# Shaping a minibinder against a fungal phosphatase

The target is a protein-tyrosine phosphatase from Fungi incertae sedis.

Target sequence: MSRSPQVLLLTPPEQFGIVEPGIYRSDMLQPSHFPFIKQFNFKTMVMLSPEMPNRVTSNYLEENDTRLVHLGMATWKPTQPSTWRPVSEELIKEGLELILSVETHPVLIMCTSGIHETGTLVGCLRKLEGWNFSSIVTEYRAYAGTKARYVNEQFIELFDLDLVTLPLNIPSWLIDQQNMLVSIGNMLD

Starting minibinder sequence: MAEKLKAKYEAIKAEFEAEPGRELELEFLSEETVEATITVNGKKYKIRFTPDGIKLPVENLEGDPNDPAAQKALVDLFVIILRYQQEIFRELD

Here is the predicted structure of the unmutated complex.
Amino acid sequence: MSRSPQVLLLTPPEQFGIVEPGIYRSDMLQPSHFPFIKQFNFKTMVMLSPEMPNRVTSNYLEENDTRLVHLGMATWKPTQPSTWRPVSEELIKEGLELILSVETHPVLIMCTSGIHETGTLVGCLRKLEGWNFSSIVTEYRAYAGTKARYVNEQFIELFDLDLVTLPLNIPSWLIDQQNMLVSIGNMLD
Amino acid sequence: MAEKLKAKYEAIKAEFEAEPGRELELEFLSEETVEATITVNGKKYKIRFTPDGIKLPVENLEGDPNDPAAQKALVDLFVIILRYQQEIFRELD
Repeated sequence: MSRSPQVLLLTPPEQFGIVEPGIYRSDMLQPSHFPFIKQFNFKTMVMLSPEMPNRVTSNYLEENDTRLVHLGMATWKPTQPSTWRPVSEELIKEGLELILSVETHPVLIMCTSGIHETGTLVGCLRKLEGWNFSSIVTEYRAYAGTKARYVNEQFIELFDLDLVTLPLNIPSWLIDQQNMLVSIGNMLD
Repeated sequence: MAEKLKAKYEAIKAEFEAEPGRELELEFLSEETVEATITVNGKKYKIRFTPDGIKLPVENLEGDPNDPAAQKALVDLFVIILRYQQEIFRELD
């Protein structure tokens, strides 16, 4: 007989991680995750895949003053069933500009599995932060495991950082990172 | 990964144990698996972490899983380890 694990203490969502101070990632939120997730007092949750919250999850979000920003659906047709919005430069641009605004923090990034859409967005963030590509892929694969997709890795490699307009109030850790990159460039001149 | 996290062990332990009533022992079971035994107000809990994602374990050795102090301690440890894991990825640069 398999006993149900005694993890009733707290159950994190799958693929849960810290991206940067104020920015977190996971798979799609389920009611069993609420006690764990509540500990973080998320102001914003970003959904990158098409699933809509059920009533229980919607009630949780409302009760905890958490704003859901659903980027996984086309926003131009609010009265129709959602059309799945694939990973694209537009989706990644919007996601980055949203999560890099301190006004959204603490922010949780989610998708169905927490791997593909989320992993691609995080990978593109690492590119913006100046990580070399091998380090980016190592992080992506640490979450994806055997589910890693070359198409996502290639998307990250080819993503054009010039598409991203930094929001007005970016995190201090990003300012510090950008200042470090400038200092290294000046020394190499 | 496990070697670089092992190098961070004393920092992780010091940060976790800064709160009164907490003790931490880490055991590196493999290149990919770390097991934590935490003591919170005299009660022991066991947590297992893997590099595929850090997941809270399913074992509570002596304590009440609903004890708020234990819940806070488990979340705090989880976050501390996640921060160091993320920093290790950055250092691969």

All structures and outcomes here are computed, so they describe the predicted quality of an interface and rest on no experiment.

## The binder's loop and C-terminus

The first step changes the binder's valine 58 to leucine. The valine sits in a loop and rests against the target's Pro5 and Val7. Predicted binding is unchanged, so the starting design remains the parent, the design on which the next mutation is made. The longer leucine lies against target Leu8 instead, apparently trading one hydrophobic contact for another.

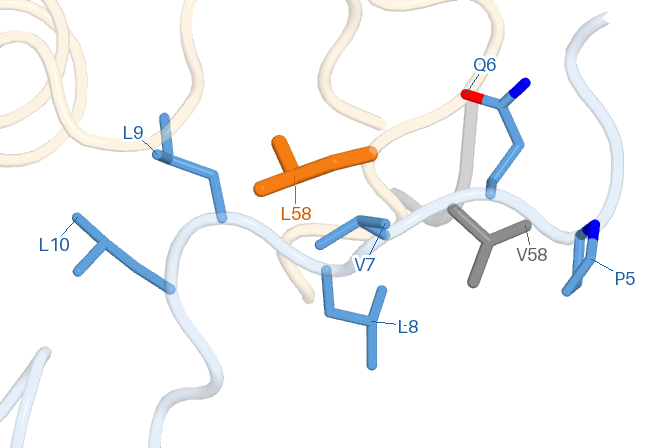
Valine 58 to leucine, with the old side chain in gray, the new one in orange and target residues Pro5 through Leu10 in blue. Each close-up shows one of several predicted models, with close polar atoms joined by dashes; the text goes by what most predictions agree on, which may be fewer bonds.

At the binder's C-terminus, aspartate 93 goes to asparagine. The aspartate uses its backbone to hydrogen bond with target Ser135. Predicted binding is improved, and this design becomes the parent. Asn93 nestles against the target's Trp131 and Ser135 and hydrogen bonds to both the backbone and the side chain of Asn132. Elsewhere, binder Gln86 gains a hydrogen bond to target Arg126, while binder Val79 loses touch with target Ile18. An amide can donate hydrogen bonds where a carboxylate only accepts them, which may be why it suits this site.

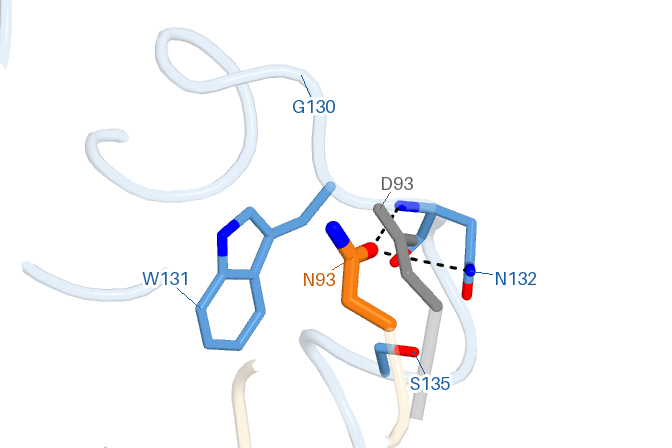
Aspartate 93 to asparagine, beside target Trp131, Asn132 and Ser135.

Back in the loop, the next step takes proline 57 to serine. The proline only grazes the target's Gln6 and Leu8. The variant ranks level with the parent and is not kept. Serine finds no lasting partner, the binder shifts its position, and its Leu82 picks up target Gly17. The proline's light contacts seem to be worth little.

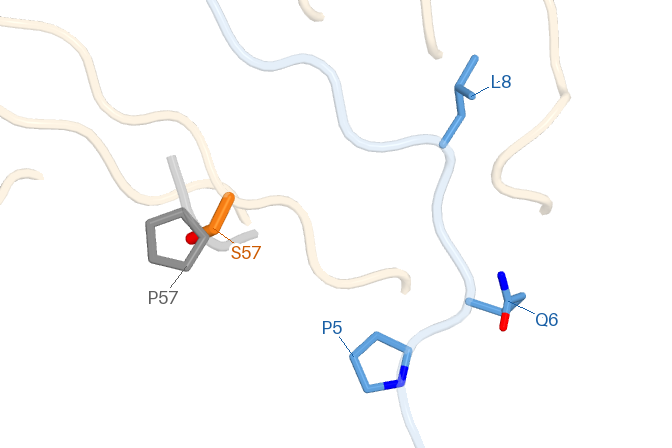
Proline 57 to serine, with target Pro5, Gln6 and Leu8.

Next comes valine 58 to threonine. In the current parent, this valine leans on target Leu8. The predicted effect is neutral, and valine stays. Threonine, similar in shape but more polar, just brushes target Leu9, which suggests that the Leu8 contact is dispensable.

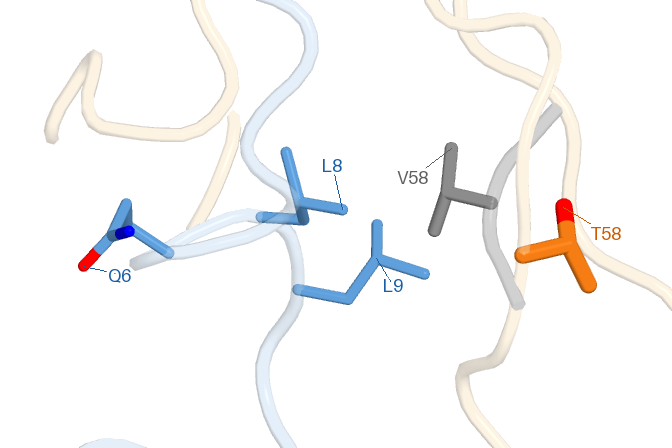
Valine 58 to threonine, near target Gln6, Leu8 and Leu9.

## Helix 2 and the loop before it

Two mutations arrive together on the binder's second helix: glutamine 71 to tyrosine and valine 79 to phenylalanine. Gln71 lies against target Leu10, and Val79 against target Phe40. Predicted binding is weaker, and both are dropped. Tyr71 contacts target Leu9 and Leu10 and hydrogen bonds to the Leu9 backbone, while Phe79 reaches target Ile18 and Tyr24. However, binder Val75 loses target Phe36 and Phe40, and binder Phe78 loses target Phe16. The larger rings may keep the helix from seating properly, though neither can be blamed individually.

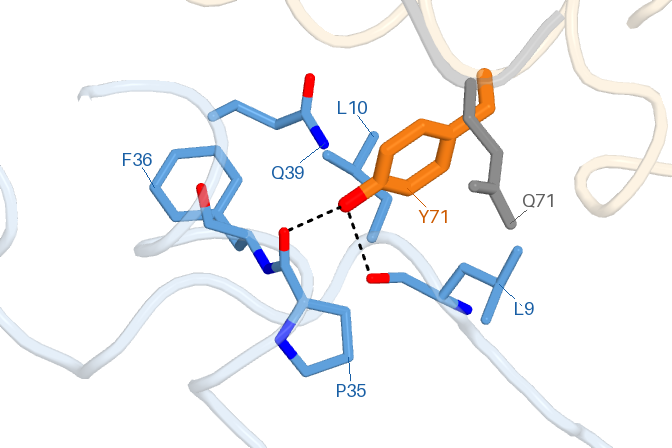
Glutamine 71 to tyrosine, among target Leu9, Leu10, Pro35, Phe36 and Gln39.

The following step changes proline 57 to leucine, replacing the loop residue that skims target Gln6 and Leu8. Predicted binding is unchanged, so the parent stands. Leucine retains only a faint contact with Gln6, and binder Val75 slips off target Phe36. The added hydrophobic surface seems to find nowhere to bury itself.

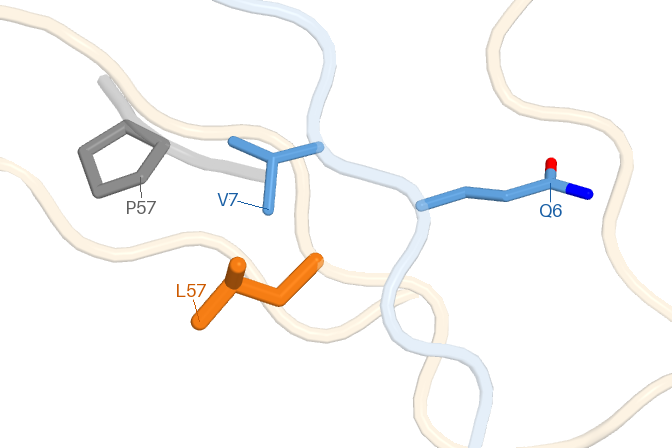
Proline 57 to leucine near target Gln6 and Val7, with the old binder overlaid on the new pose.

One position earlier, leucine 56 goes to phenylalanine. The leucine makes only glancing contact with target Leu8. The design is about equal to the parent by the score and is set aside. The ring does settle against target Leu9, but that contact evidently brings no net benefit.

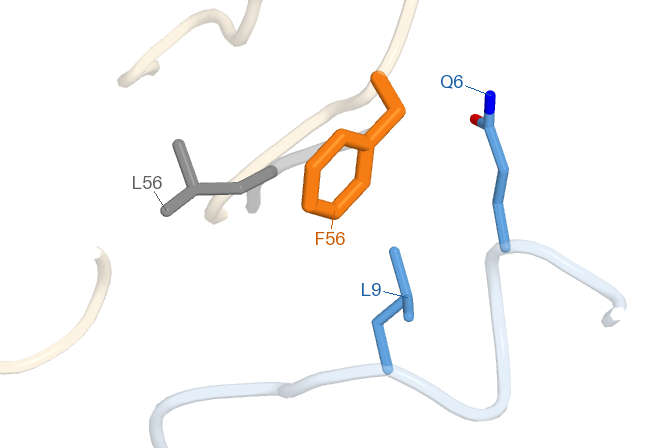
Leucine 56 to phenylalanine near target Gln6 and Leu9, with the old binder superimposed on the new pose.

Farther along the loop, the mutation is asparagine 66 to phenylalanine. Asn66 rests on target Leu9. Predicted binding holds steady, and asparagine is retained. Phenylalanine rests on target Val7 instead, which looks like an even exchange along the same stretch of chain.

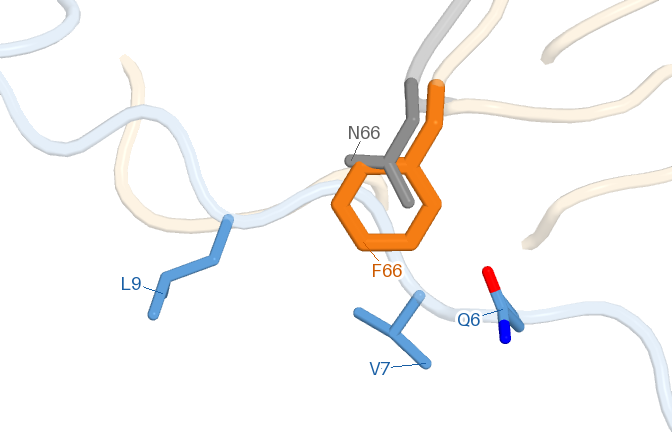
Asparagine 66 to phenylalanine, with target Gln6, Val7 and Leu9.

Valine 58 to glutamine puts a long, polar side chain where the parent touches target Leu8. The ranking hardly moves, and the parent is kept. Glutamine makes no persistent contact with the target, another sign that packing from this position contributes little.

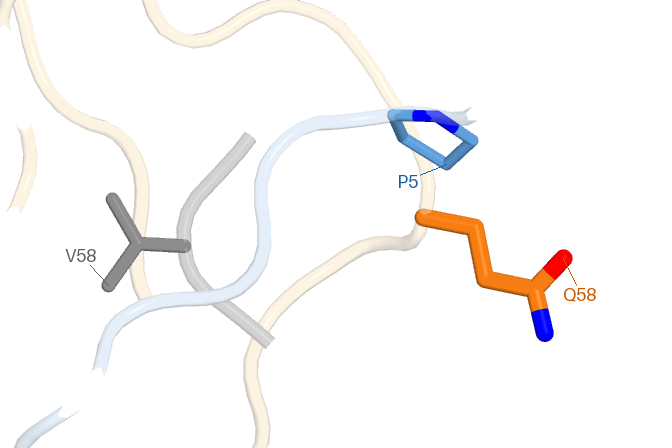
Valine 58 to glutamine near target Pro5, with the old binder overlaid on the new pose.

Another loop step shortens isoleucine 54 to valine. The isoleucine only just reaches target Pro12. The predicted effect is neutral, so isoleucine remains. With one carbon fewer, valine has no stable target contact, and there was probably little to lose.

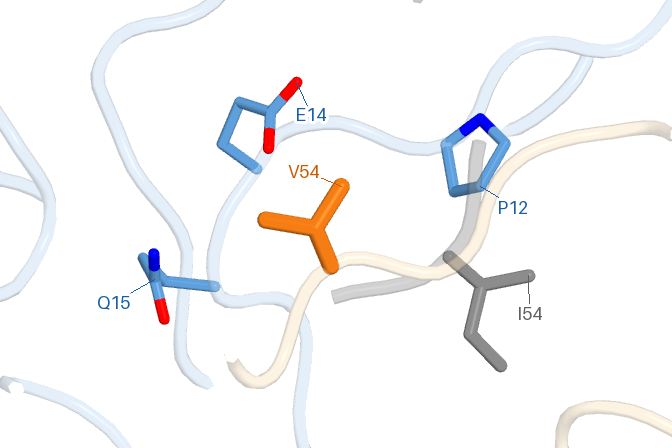
Isoleucine 54 to valine, with target Pro12, Glu14 and Gln15.

Proline 65 to histidine alters a loop residue that has no consistent target partner in this parent. Predicted binding is unchanged, and the mutation is not carried forward. Histidine lies against target Val7 and Leu9, and binder Leu82 gains target Gly17. The contacts do not explain why this extra packing earns nothing.

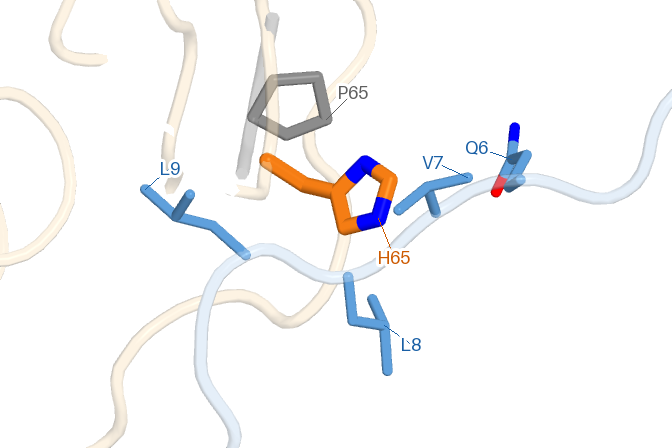
Proline 65 to histidine, alongside target Gln6 through Leu9.

## Around the target's Leu10, Pro12 and Phe36

This step pairs isoleucine 54 to phenylalanine with leucine 56 to tryptophan. In the parent, these loop residues merely brush target Pro12 and Leu8, respectively. The pair is superior by the score, and the design becomes the new parent. Phe54 fits against the target's Leu10, Pro12 and Phe36, Trp56 covers Leu10, and binder Pro57 now meets target Val7. The broad aromatic rings plausibly reach a hydrophobic patch that the smaller side chains left open. Because they change together, this step cannot divide the credit between them.

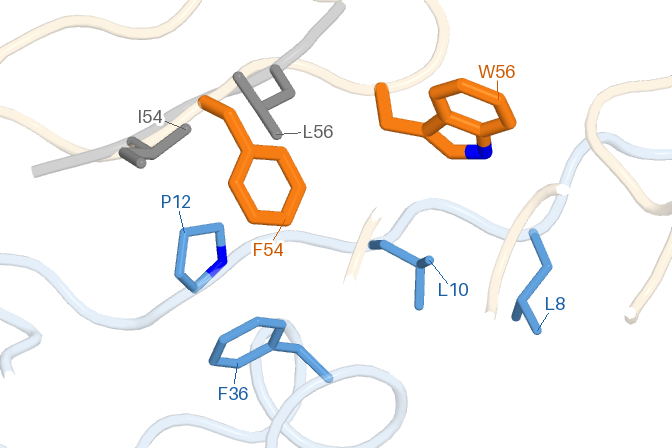
Isoleucine 54 to phenylalanine and leucine 56 to tryptophan by target Leu8, Leu10, Pro12 and Phe36, with the old binder superimposed on the new pose.

On helix 2, glutamine 71 goes to tryptophan. The glutamine sits against target Leu10. Predicted binding is reduced, and glutamine stays. Tryptophan keeps Leu10 and adds target Pro35, but binder Pro57 parts from target Val7. As in the step that included tyrosine here, a bulky ring gains local contacts while others disappear, so it may be displacing the surrounding interface.

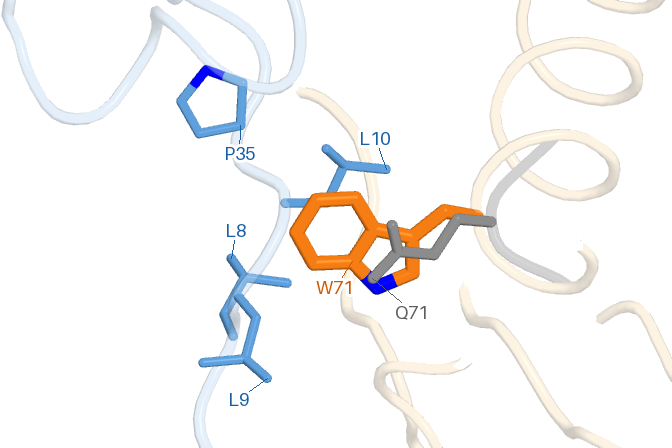
Glutamine 71 to tryptophan, with target Leu8, Leu9, Leu10 and Pro35.

Farther down the helix, phenylalanine 78 to tyrosine comes with leucine 82 to glutamine. Phe78 presses on the target's Pro12, Phe16 and Phe36, and Leu82 on its Phe16, Gly17 and Ile18. Predicted binding is far weaker, and neither mutation is kept. Tyr78 holds on to both phenylalanines but loses Pro12, while Gln82 replaces the leucine's packing with a hydrogen bond to the Phe16 backbone. Binder Pro57 also loses target Val7, and binder Leu92 its backbone hydrogen bond to target Ser135. Polar groups are costly to bury, which probably makes them a poor match for this oily surface, although either mutation could account for most of the loss.

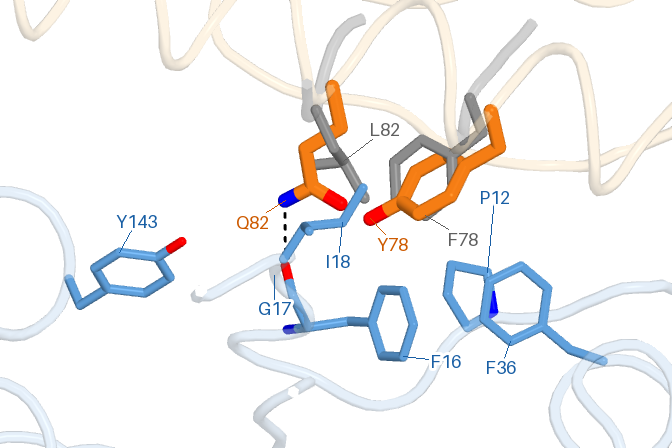
Phenylalanine 78 to tyrosine and leucine 82 to glutamine, facing target Pro12, Phe16, Gly17, Ile18 and Phe36.

## The loop from Gly53 to Val58

The next mutation is valine 58 to alanine. In the present parent, the valine has no lasting contact with the target. The variant ranks higher and takes over as the parent. Alanine has no such contact either, so the contacts do not explain the gain. A small side chain might suit the loop now that it carries Phe54 and Trp56, but that is conjecture.

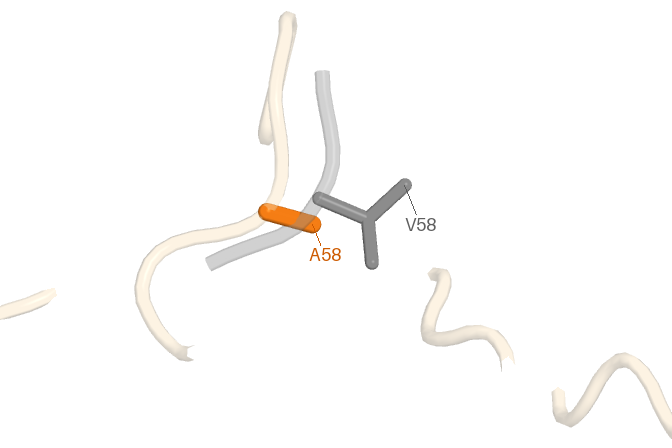
Valine 58 to alanine, with no target residue close enough to be drawn.

Tryptophan 56 to glutamine follows. The tryptophan lies over target Leu10, and in this parent the two residues also share a hydrogen bond between their backbones. The predicted effect is negative, so tryptophan is retained. Glutamine loses both interactions and only grazes target Leu8, while binder Pro57 comes away from target Val7. Glutamine has the same backbone atoms, so the lost hydrogen bond suggests that the large ring helps hold the loop in position.

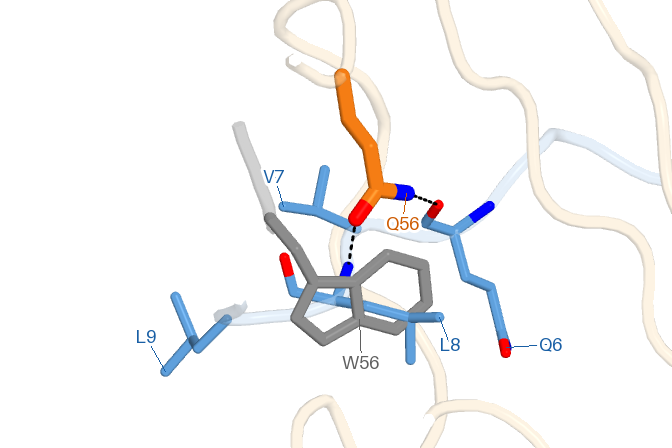
Tryptophan 56 to glutamine near target Gln6 through Leu9, with the old binder overlaid on the new pose.

Glycine 53 to glutamate adds a charged side chain to a loop residue that lightly touches target Pro12. The design ranks far lower, and glycine stays. Glutamate finds no steady partner, and neighboring Phe54 leaves the target's Leu10, Pro12 and Phe36 for Tyr143. New contacts from binder Pro57 to target Leu8 and from binder Asn66 to target Leu9 do not compensate. Glycine's small size or backbone freedom probably allows the loop shape that puts Phe54 on its patch.

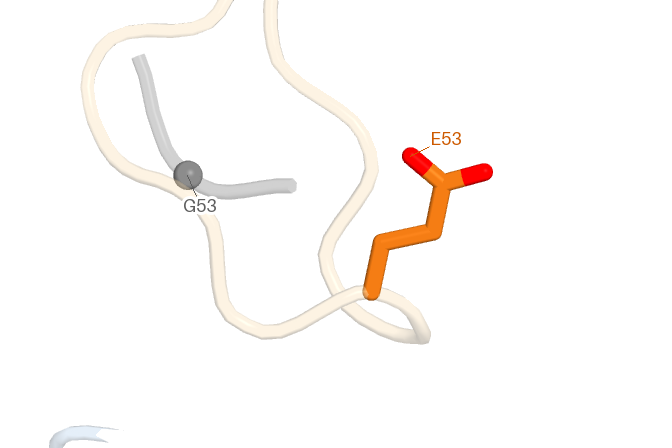
Glycine 53 to glutamate, with the old binder superimposed on the new pose and no target residue near enough to be drawn.

Phenylalanine 54 to tryptophan is then combined with asparagine 93 to serine at the C-terminus. Phe54 contacts target Leu10, Pro12 and Phe36, while Asn93 rests on target Trp131 and Ser135 and hydrogen bonds to Asn132. The combination is inferior by the score, and the parent stands. Trp54 keeps the same partners and adds a hydrogen bond to the Leu10 backbone, but binder Trp56 loses both its packing and its backbone bond there. Ser93 makes only a backbone hydrogen bond to Ser135, and binder Gln86 lets go of target Arg126. Competition between the tryptophans and the loss of the asparagine's bonds are both plausible causes, and this step cannot separate them.

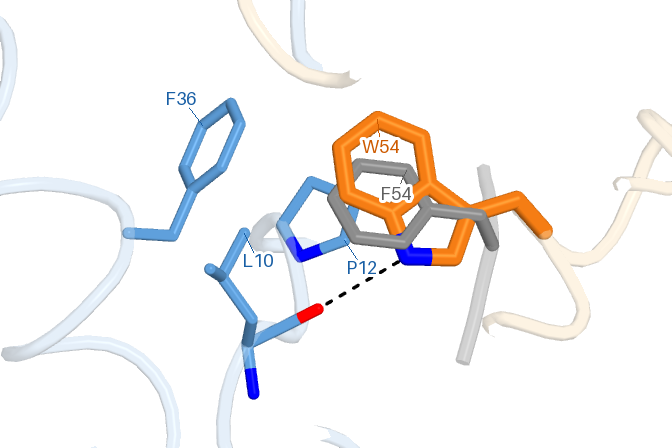
Phenylalanine 54 to tryptophan, against target Leu10, Pro12 and Phe36.

## The whole interface

The best design overall carries isoleucine 54 to phenylalanine, leucine 56 to tryptophan, valine 58 to alanine and aspartate 93 to asparagine. Its predicted binding is far stronger than that of the starting design, and its interface is modelled with confidence.

Final sequence: MAEKLKAKYEAIKAEFEAEPGRELELEFLSEETVEATITVNGKKYKIRFTPDGFKWPAENLEGDPNDPAAQKALVDLFVIILRYQQEIFRELN

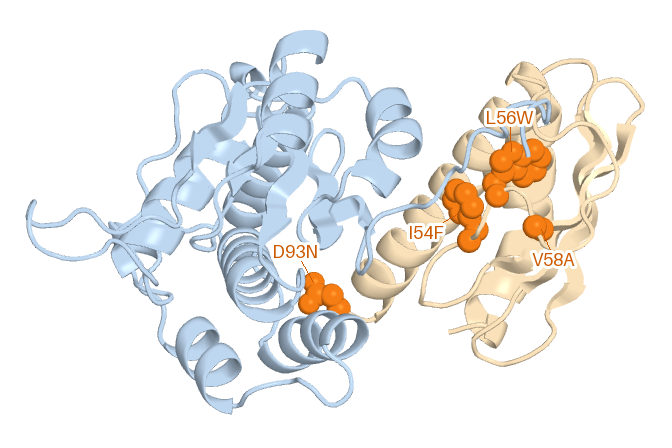
The final complex, with the target in pale blue, the binder in pale orange and the side chains that differ from the start as orange spheres.

The predictions favor a hydrophobic face on binder helix 2, where Val75, Phe78, Val79 and Leu82 cover the target's Pro12, Phe16, Ile18, Phe36 and Phe40. In the adjoining loop, they favor phenylalanine at 54 together with tryptophan at 56, gathered around target Leu10, along with glycine at 53 and a small alanine at 58. The substitutions tried at binder positions 57, 65 and 66 make little difference.

Toward the binder's C-terminus, the modelled interface is more polar. Position 93 does best with asparagine, a neutral amide that hydrogen bonds to target Asn132. Nearby, binder Gln86 bonds to target Arg126, binder Arg90 forms salt bridges with target Glu20 and Glu129, and binder Phe89 lies against target Trp131, Glu139 and Ala142, though no step tests those positions directly.

The predictions argue against adding polarity at 78 and 82 together, against bulky rings at 71, alone or with another at 79, and against glutamate at 53, glutamine at 56, or tryptophan at 54 paired with serine at 93. On this target, they tend to favor a new contact only when the helix and the aromatic loop residues stay seated.